# Designing a minibinder against dephospho-CoA kinase

Target, dephospho-CoA kinase from Pseudomonadota: MYILGLTGGMASGKTTVAGFLKACGAAIVDADKIVHDLQQAGTEETKIIADKLGKNVLNEEGGLSRPALAAAIQADKSVLTFLEDVLHPAVRREELNQLKAAANTGHGVAILDIPLLFETEAHLLSDGVAVCHSPLEVRKERAFARPGMNEDKWKNLLARRWDDAKMLQHADFVIDTNTTLPETKEQVQSLYEHIVETLDAEFSADAAWPQKWAAM

Starting minibinder: GSSRASFRELIRRFLRAAFISLNFFAERARSSSSSRGEEALRRLEEKLGMSLEEIIERVRRARDELERRGDALAIVFERALEALERARER

Here is the predicted structure of the unmutated complex.
Amino acid sequence: MYILGLTGGMASGKTTVAGFLKACGAAIVDADKIVHDLQQAGTEETKIIADKLGKNVLNEEGGLSRPALAAAIQADKSVLTFLEDVLHPAVRREELNQLKAAANTGHGVAILDIPLLFETEAHLLSDGVAVCHSPLEVRKERAFARPGMNEDKWKNLLARRWDDAKMLQHADFVIDTNTTLPETKEQVQSLYEHIVETLDAEFSADAAWPQKWAAM
Amino acid sequence: GSSRASFRELIRRFLRAAFISLNFFAERARSSSSSRGEEALRRLEEKLGMSLEEIIERVRRARDELERRGDALAIVFERALEALERARER
């Protein structure tokens, strides 16, 4: 199974590309969804966090309350470090479990959809990286079409990411999203076909994948 | 027709060629085998229906136009152009 990292700048069309890859037969490892699920009622991580921070960080369902966690972080910044120390190892473990499950069910390609893939060096867990690209001015226009966007927010979001030049310098593959949906879909289908037909699949459920994670 | 093909259509046609070129020539740079490089080039020419010289010309034109527009995608075409020019010199 080939491990493809998927990334792009703010409003680059990455969600659309991930959907097209899934439709081709790729397994999707979505780190944001994993973090969300680990914070639900009854998880070990929710129990550990509630034991440390108090039951008032729980919602009515027994999962973690986003507003209550934000208030706890604002009151004591060391809470953020504690939350990261509990959640990060659990996220990595679940990502690996999902990759193993995908390999065992016969998927030829799995997508690592990890936030800030390059900036956190999480791309080193992949066999190659696909970058979703549109010009910065096009991406800004898309972002400002959504409610709640403003210049200060946009500037702050950009500051957390590599610029387009740096991402494109390190890309193994590029998908042009400054076009129609059918044309973006065609590029994604061509990339998927290329990976399955021509690139070596290194990952298996019994392969050396744990060694890559242990080195992280 | 071909006389009315948009610049965006040209970019998309050569974007596939560009990432095939980057992948094959990066692999060749890691490998000392010249037979892998020759096969990769032949597959690229067959896939595009163009000679190496035609491919280089079109990739250079696309790079120049992307630079003129201030689109960072020019970096991908520059990487492909460098790899293709190295292949021609052998």
């Amino acid at each position: 199974m080939y491990i493809l990292g998927l990334t792009g700048g703010m409003a680059s069309g990455k969600t659309t590309v991930a959907g097209f890859l899934k439709a081709c037969g790729a397994a999707i490892v979505d780190a944001d969804k994993i973090v969300h699920d680990l914070q639900q009622a009854g998880t070990e991580e929710t129990k550990i966090i509630a034991d440390k921070l108090g039951k008032n960080v729980l919602n009515e369902e027994g999962g973690l309350s986003r507003p209550a966690l934000a208030a706890a972080i604002q009151a004591d910044k060391s809470v953020l470090t504690f939350l990261e120390d509990v959640l990060h190892p659990a996220v990595r473990r679940e990502e690996l479990n999902q990759l193993k499950a995908a390999a065992n069910t016969g998927h030829g390609v799995a997508i690592l959809d990890i936030p800030l893939l390059f900036e956190t060096e999480a791309h080193l867990l992949s066999d190659g990286v696909a970058v979703c690209h549109s010009p910065l001015e096009v991406r800004k226009e898309r972002a400002f079409a959504r409610p709640g966007m403003n210049e200060d927010k946009w500037k702050n979001l950009l500051a957390r990411r590599w610029d387009d030049a740096k991402m494109l310098q390190h890309a193994d593959f590029v998908i042009d999203t400054n076009t129609t949906l059918p044309e973006t879909k065609e590029q994604v289908q061509s990339l998927y076909e290329h990976i399955v037909e021509t690139l070596d699949a290194e990952f298996s459920a019994d392969a050396a994948w744990p060694q890559k994670w242990a080195a992280m | 027709g071909s006389s009315r093909a948009s610049f965006r259509e040209l970019i998309r046609r050569f974007l596939r060629a560009a990432f095939i070129s980057l992948n094959f020539f990066a692999e060749r740079a890691r490998s000392s085998s010249s037979s892998r490089g020759e096969e990769a080039l032949r597959r690229l020419e067959e896939k595009l229906g163009m000679s190496l010289e035609e491919i280089i010309e079109r990739v250079r034109r696309a790079r120049d136009e992307l630079e003129r527009r201030g689109d960072a995608l020019a970096i991908v075409f520059e990487r492909a152009l460098e790899a293709l020019e190295r292949a021609r010199e052998r």

The binder is 90 residues long, so all higher residue numbers belong to the target. At the start, binder helix 1 lay across the target's Phe173–Asp176 strand and the helix carrying Glu183 and His194. Binder helix 4 met His133 and the helix running from Asp164 to Gln169.

All structures and effects on binding described here came from a prediction model, and none was measured. Each trial was compared with the parent sequence, meaning the best design up to that point.

## Trial 1

F19I, N23S, I75L and R79F together were predicted to impair binding. Ile19 kept Phe173 and added Leu191, while Ser23 lost a faint touch on Phe173. On helix 4, Leu75 retained only Ala165, and Phe79 could not replace the arginine's hydrogen bonds to the backbone of Leu168, Gln169 and Ala171. Those losses plausibly outweighed the gain.

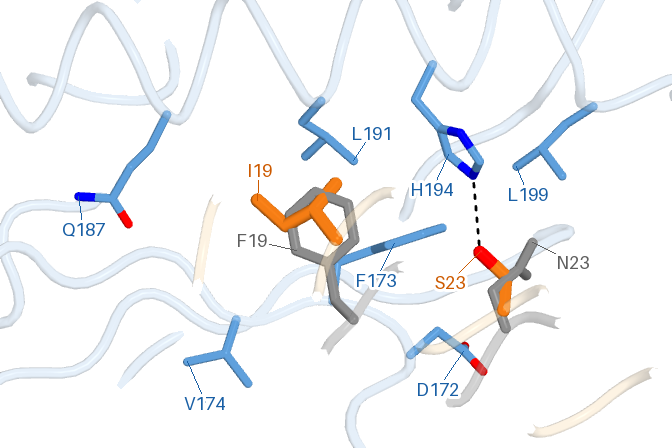
F19I and N23S near Phe173 and Leu191, with old side chains in gray, new ones in orange and target residues in blue. These views use one predicted model apiece and draw its polar contacts as dashes; a bond that most other predictions lack is treated as absent in the text.

## Trial 2

With L15V and I75T, predicted affinity was lower. Val15 no longer reached Val174. Ile75 had packed against Ala165, Leu168 and Gln169, but the smaller, polar threonine kept only Gln169. Both changes removed nonpolar contact.

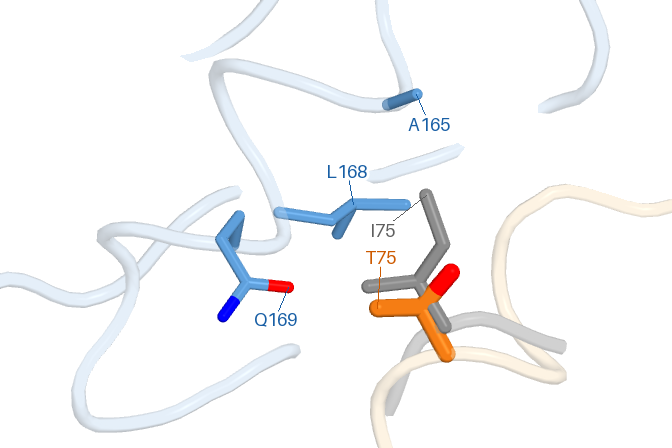
I75T beside Ala165, Leu168 and Gln169.

## Trial 3

The combination of N23L, F24Y, L73I and R79Y was strongly disfavored by the calculation. The model could not place the binder reliably, leaving no new contacts to interpret. Removing Arg79's backbone hydrogen bonds may have contributed.

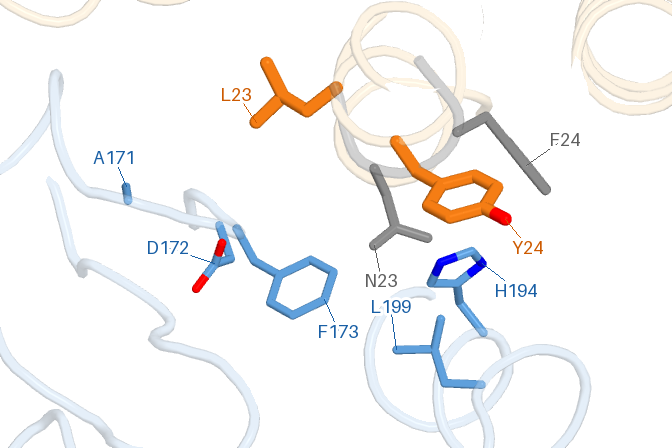
F24Y and N23L laid onto the parent's pose, near Phe173 and His194.

## Trial 4

R8L, R12K, L73V and R79I underperformed badly in silico, again without a trustworthy binding geometry. In the parent sequence, Arg8 and Arg12 formed salt bridges with Asp176 and Glu183, Leu73 rested on His133, and Arg79 bonded to the target backbone. With all of them altered, the cause could not be isolated.

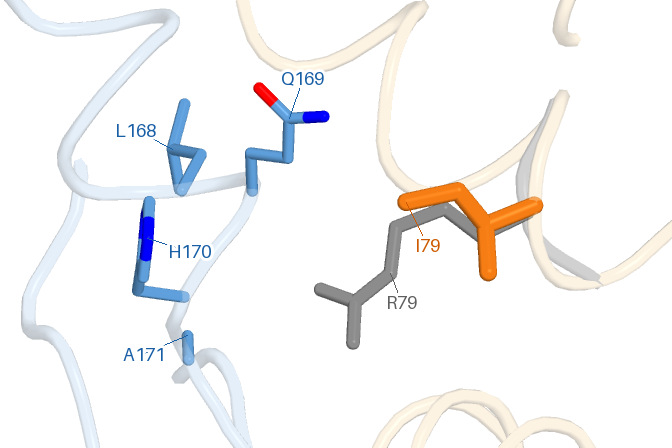
R79I near Leu168, Gln169 and Ala171.

## Trial 5

I20R with D71Q was predicted to destabilize the complex. Arg20 traded packing on His194 for contact with Gln187 and a salt bridge to Glu186. In the loop before helix 4, Gln71 lay against Pro135 and lost the aspartate's hydrogen bond to His133. Binder Arg30 also paired with Asp172, but the new charge pairs apparently did not compensate.

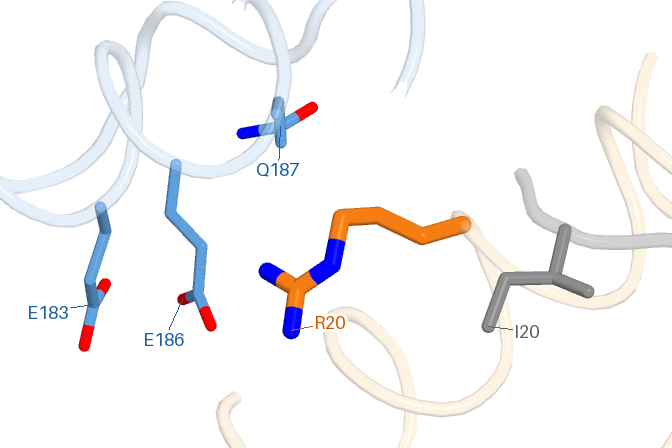
I20R near Glu186 and Gln187, with the old binder laid onto the new pose.

## Trial 6

I11L, F24V and S31R were predicted to improve binding. Phe24 had only grazed His194, whereas the smaller valine packed against it. Position 11 remained without a steady contact, and Arg31 just brushed the target's Tyr2.

The binder also shifted: Ile20 met Gln187, Asn23 hydrogen-bonded to the Val174 backbone and Glu27 packed on Phe173, although Val76 left Leu168. Less bulk at position 24 may have let helix 1 settle better. This became the parent sequence.

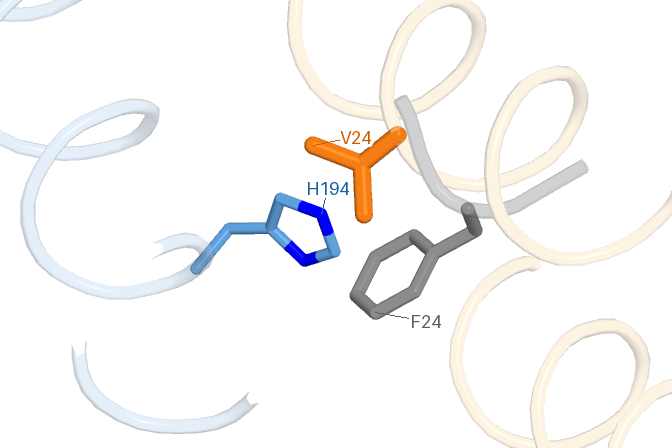
F24V beside His194, with the old binder laid onto the new pose.

## Trial 7

Predicted affinity was higher with S21D and E27V. Asp21 formed a hydrogen bond to His194, where serine had made no lasting contact. Val27 kept Phe173 and added Asp172, probably a better neighbor for valine than for a negatively charged glutamate. Further along helix 1, Arg28 gained Leu199 and a salt bridge to Glu202, and Arg31 reached Phe203. Both changes were carried forward.

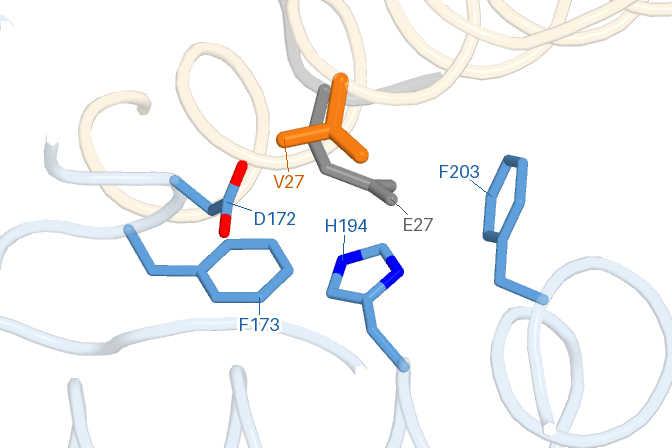
E27V beside Asp172 and Phe173.

## Trial 8

V27I paired with R79K underperformed in silico. Ile27 extended to Phe203, and Lys79 added Gln169 to the arginine's backbone partners, Leu168 and Ala171. Binder Arg28 slipped off Thr198, but otherwise the contacts did little to explain the result.

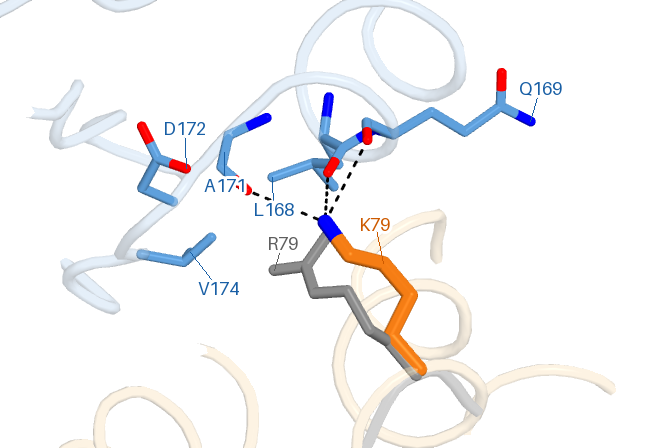
R79K near Leu168, Gln169 and Ala171.

## Trial 9

R28K and L73Q were predicted to impair binding severely. Lys28 hydrogen-bonded to Thr198 but gave up the arginine's packing on Thr198 and Leu199 and its salt bridge to Glu202. Arg31 also lost a hydrogen bond to the Asp127 backbone. Gln73 still touched His133, so the visible damage lay around the end of helix 1.

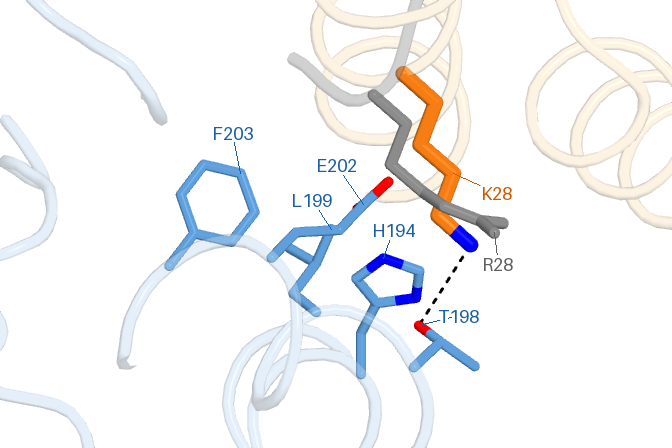
R28K near Thr198, Leu199 and Glu202.

## Trial 10

The calculation disfavored I20V with I75V. Val20 kept the isoleucine's partners, Gln187, Ser190 and Leu191, while Val75 held Gln169 but lost Ala165 and Leu168. Binder Ala72 and Val76 picked up those residues, so the contacts gave no clear explanation, though each change removed a little nonpolar surface.

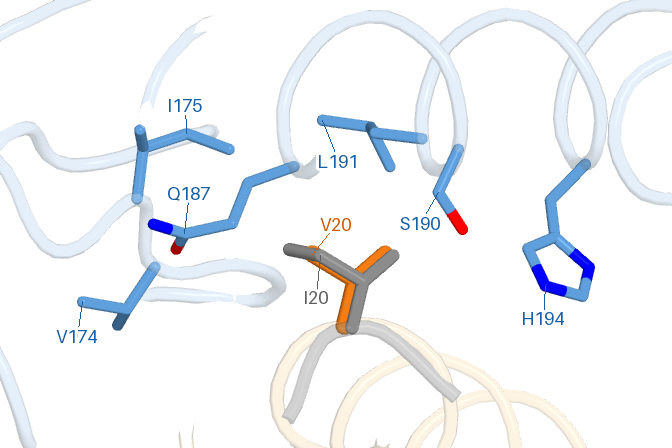
I20V near Gln187, Ser190 and Leu191.

## Trial 11

R36K with R79K outperformed the parent sequence in silico. On helix 2, Lys36 packed against Glu202 as the arginine had. Lys79 again added a bond to the Gln169 backbone, and its amino group is a natural partner for carbonyl oxygens. Binder Glu39 came close to the like-charged Glu202, a possible cost. R79K had also been part of the disfavored trial 8, so its own effect remained uncertain. Both lysines were kept.

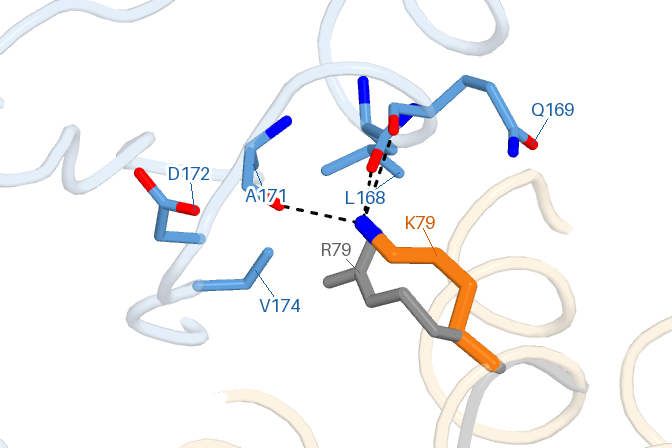
R79K beside Leu168, Gln169 and Ala171.

## Trial 12

Predicted affinity was much lower with V27A, R28F, R30Q and I75K. Ala27 lost Phe203 and only skimmed Asp172 and Phe173. Phe28 kept Thr198 and Leu199 but not Glu202 or Phe203, Gln30 lost a faint contact with Asp172, and Lys75 retained only Ala165. Val24 and Arg31 also came away from Leu199 and Phe203, suggesting that the whole nonpolar cluster had loosened.

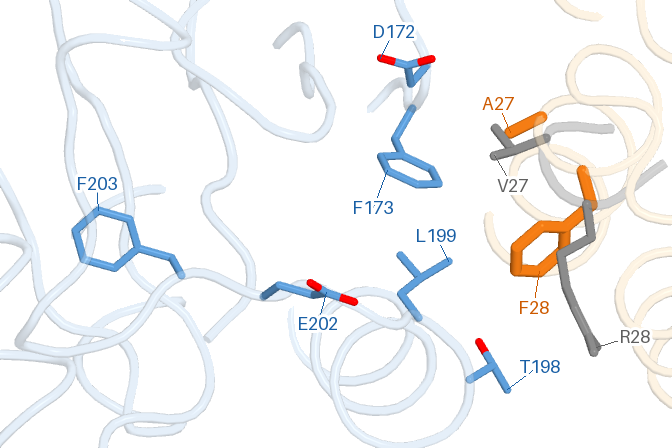
R28F and V27A near Phe173, Leu199 and Phe203.

## Trial 13

R8G, F19L, R28F and I75V were predicted to stabilize the complex. Arg8 no longer had a steady contact to lose, and Leu19 touched Val174 more lightly than phenylalanine had. Phe28 gave up the arginine's salt bridge but packed across Thr198, Leu199, Glu202 and Phe203. Val75 preserved Ala165, Leu168 and Gln169, and Val76 gained Leu168.

The contrast with trial 12 suggests that the ring at position 28 needs support from neighbors such as Val27, although no change was tested alone. All four entered the parent sequence.

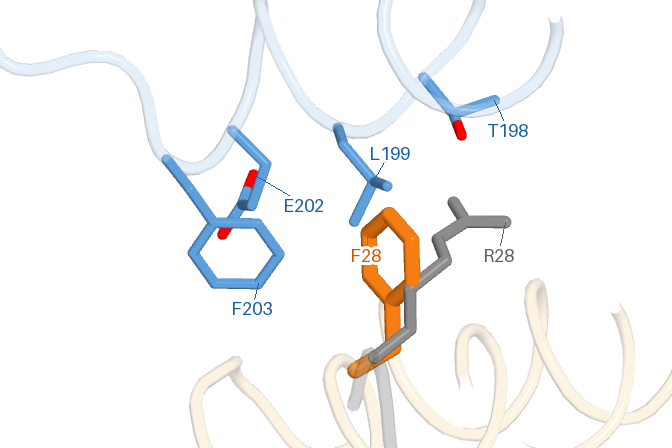
R28F near Thr198, Leu199, Glu202 and Phe203.

## Trial 14

R31E and S32A were strongly disfavored by the calculation. Arg31 had bonded to the Asp127 backbone and rested on Phe203. Glutamate did neither and put a negative charge near Glu202. In the adjoining loop, Ala32 lost the serine's packing on Glu202 and Phe203. Val24, Val27 and Phe28 also shed contacts, consistent with repulsion loosening this end of the helix.

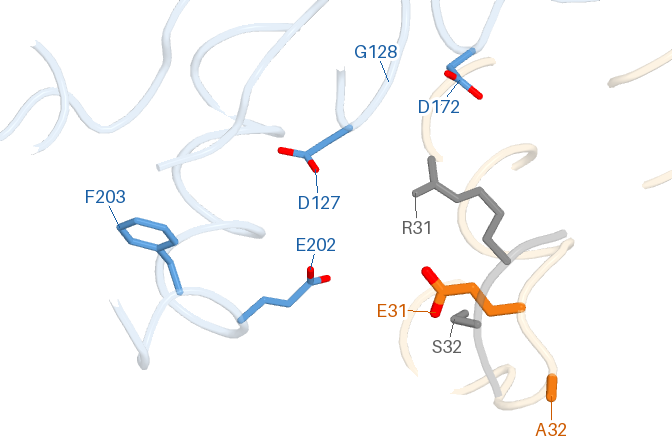
R31E and S32A near Asp127, Glu202 and Phe203.

## Trial 15

R16K, S32E, K36Q and V75A were predicted to destabilize the complex substantially. Lys16 touched Glu183 without the arginine's salt bridge, and Gln36 left Glu202 for the Thr198 backbone. Glu32 and Ala75 lost their positions' contacts altogether, while Val27 and Phe28 parted from Phe203. A more negative binder probably suited this acidic surface poorly, and alanine seemed too short for position 75.

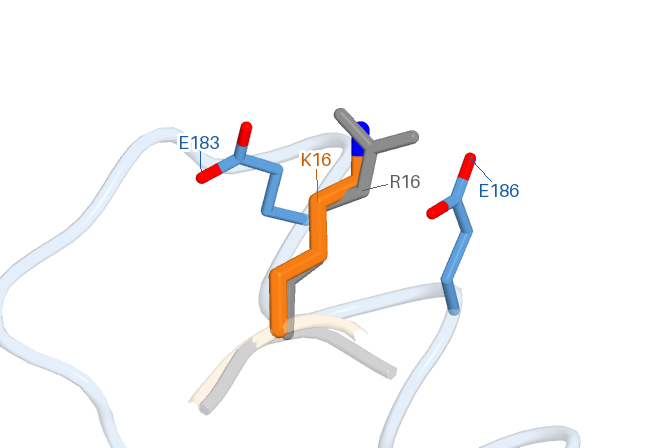
R16K near Glu183 and Glu186.

## Trial 16

L73M, F77Y and R86E left predicted affinity essentially unchanged. Met73 kept His133 and also reached Val174, while positions 77 and 86 stayed clear of the target. Contacts from Arg16 to Glu183, Asp71 to His133 and Ala72 to Asp164 were lost, perhaps offsetting the gain. The parent sequence was retained.

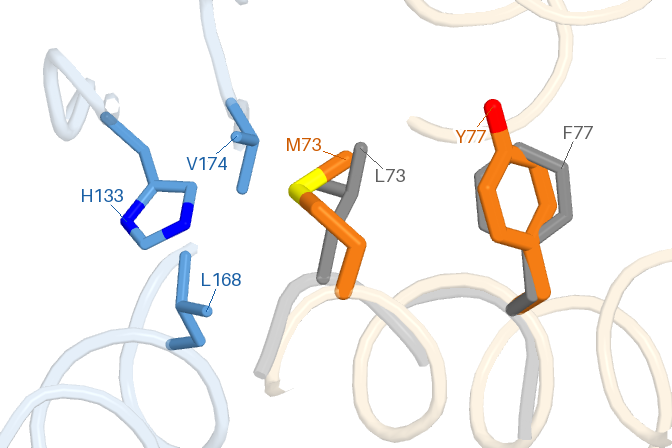
L73M and F77Y, with His133, Leu168 and Val174.

## Trial 17

L19V with I20F underperformed by a wide margin in silico. Val19 packed more firmly on Val174, and Phe20 exchanged Gln187 for Phe173 and His194. However, Asp21 lost its hydrogen bond to His194, and Asn23 left Phe173 and the Val174 backbone for the Asp172 backbone. The bulky ring may have pushed these polar neighbors out of place.

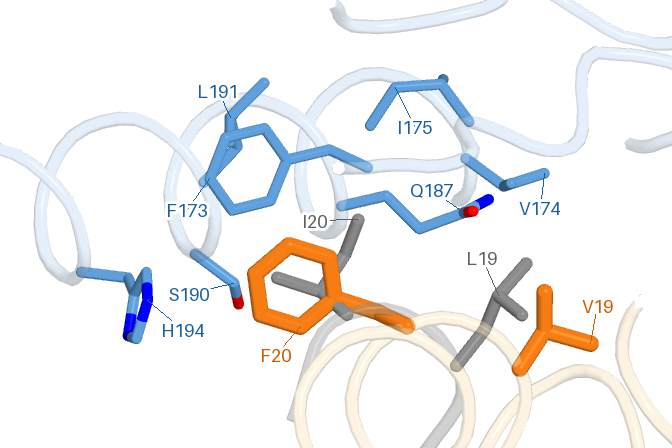
I20F and L19V near Phe173, Val174, Leu191 and His194.

## Trial 18

S32G, K36R, V75I and A87I were neutral in the calculation. Gly32 kept only a slight touch on Phe203, while Arg36 added a salt bridge to Glu202. Ile75 had the same partners as valine, Ile87 stayed off the interface, and Val76 lost Leu168. Gains and losses may have canceled, and the parent sequence stood.

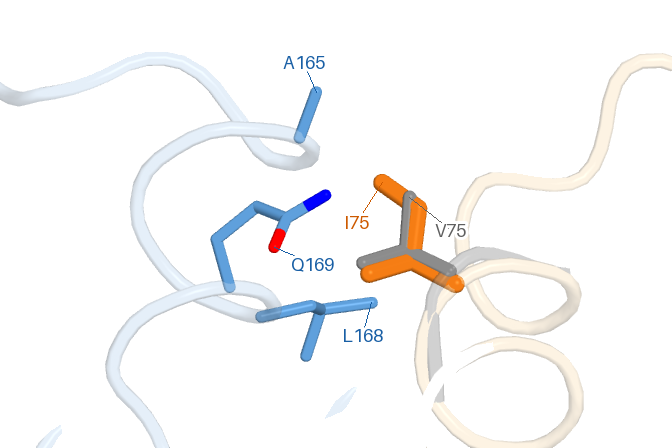
V75I beside Ala165, Leu168 and Gln169.

## The final design

The best design came from trial 13 and carried the changes from trials 6, 7, 11 and 13. Its interface was modelled with confidence, and it far outperformed the starting binder in silico.

Final sequence: GSSRASFGELLRRFLRAALIDLNVFAVFARRSSSSKGEEALRRLEEKLGMSLEEIIERVRRARDELERRGDALAVVFEKALEALERARER

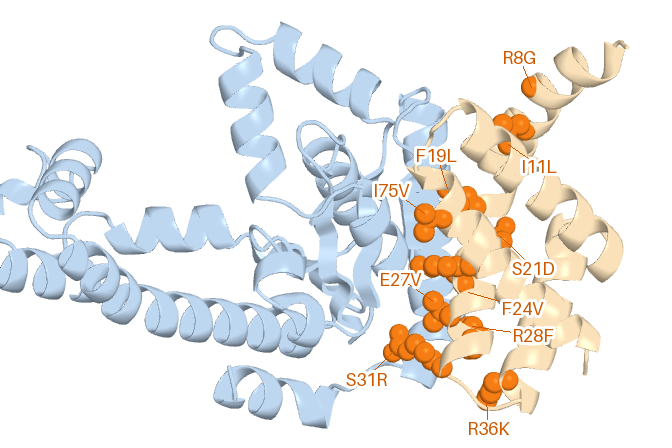
The final complex, with the target in pale blue, the binder in pale orange and side chains that differ from the start as orange spheres.

## What this target wants from a binder

Most changes were tested in groups, so these preferences are inferences. On helix 1, the predictions favor a nonpolar face: Ile20 against Gln187, Ser190 and Leu191, then Val24, Val27 and Phe28 across the patch formed by Phe173, Leu199 and Phe203. Polar residues frame it, with Asp21 bonding to His194 and Asn23 to the Val174 backbone.

Around the acidic rim, they favor positive side chains: Arg16 at Glu183, Arg30 at Asp172, Arg31 at the Asp127 backbone, and lysine or arginine at position 36 beside Glu202.

In and just before helix 4, the favored arrangement has Asp71 and leucine or methionine at position 73 against His133. Valine or isoleucine at position 75 covers Ala165 and Leu168, and lysine or arginine at position 79 bonds to the backbone of Leu168, Gln169 and Ala171.

The predictions argue against glutamate at binder positions 31 and 32, phenylalanine or arginine at 20, alanine at 27 or 75, polar side chains at 75, and losing the positive hydrogen-bond donor at 79.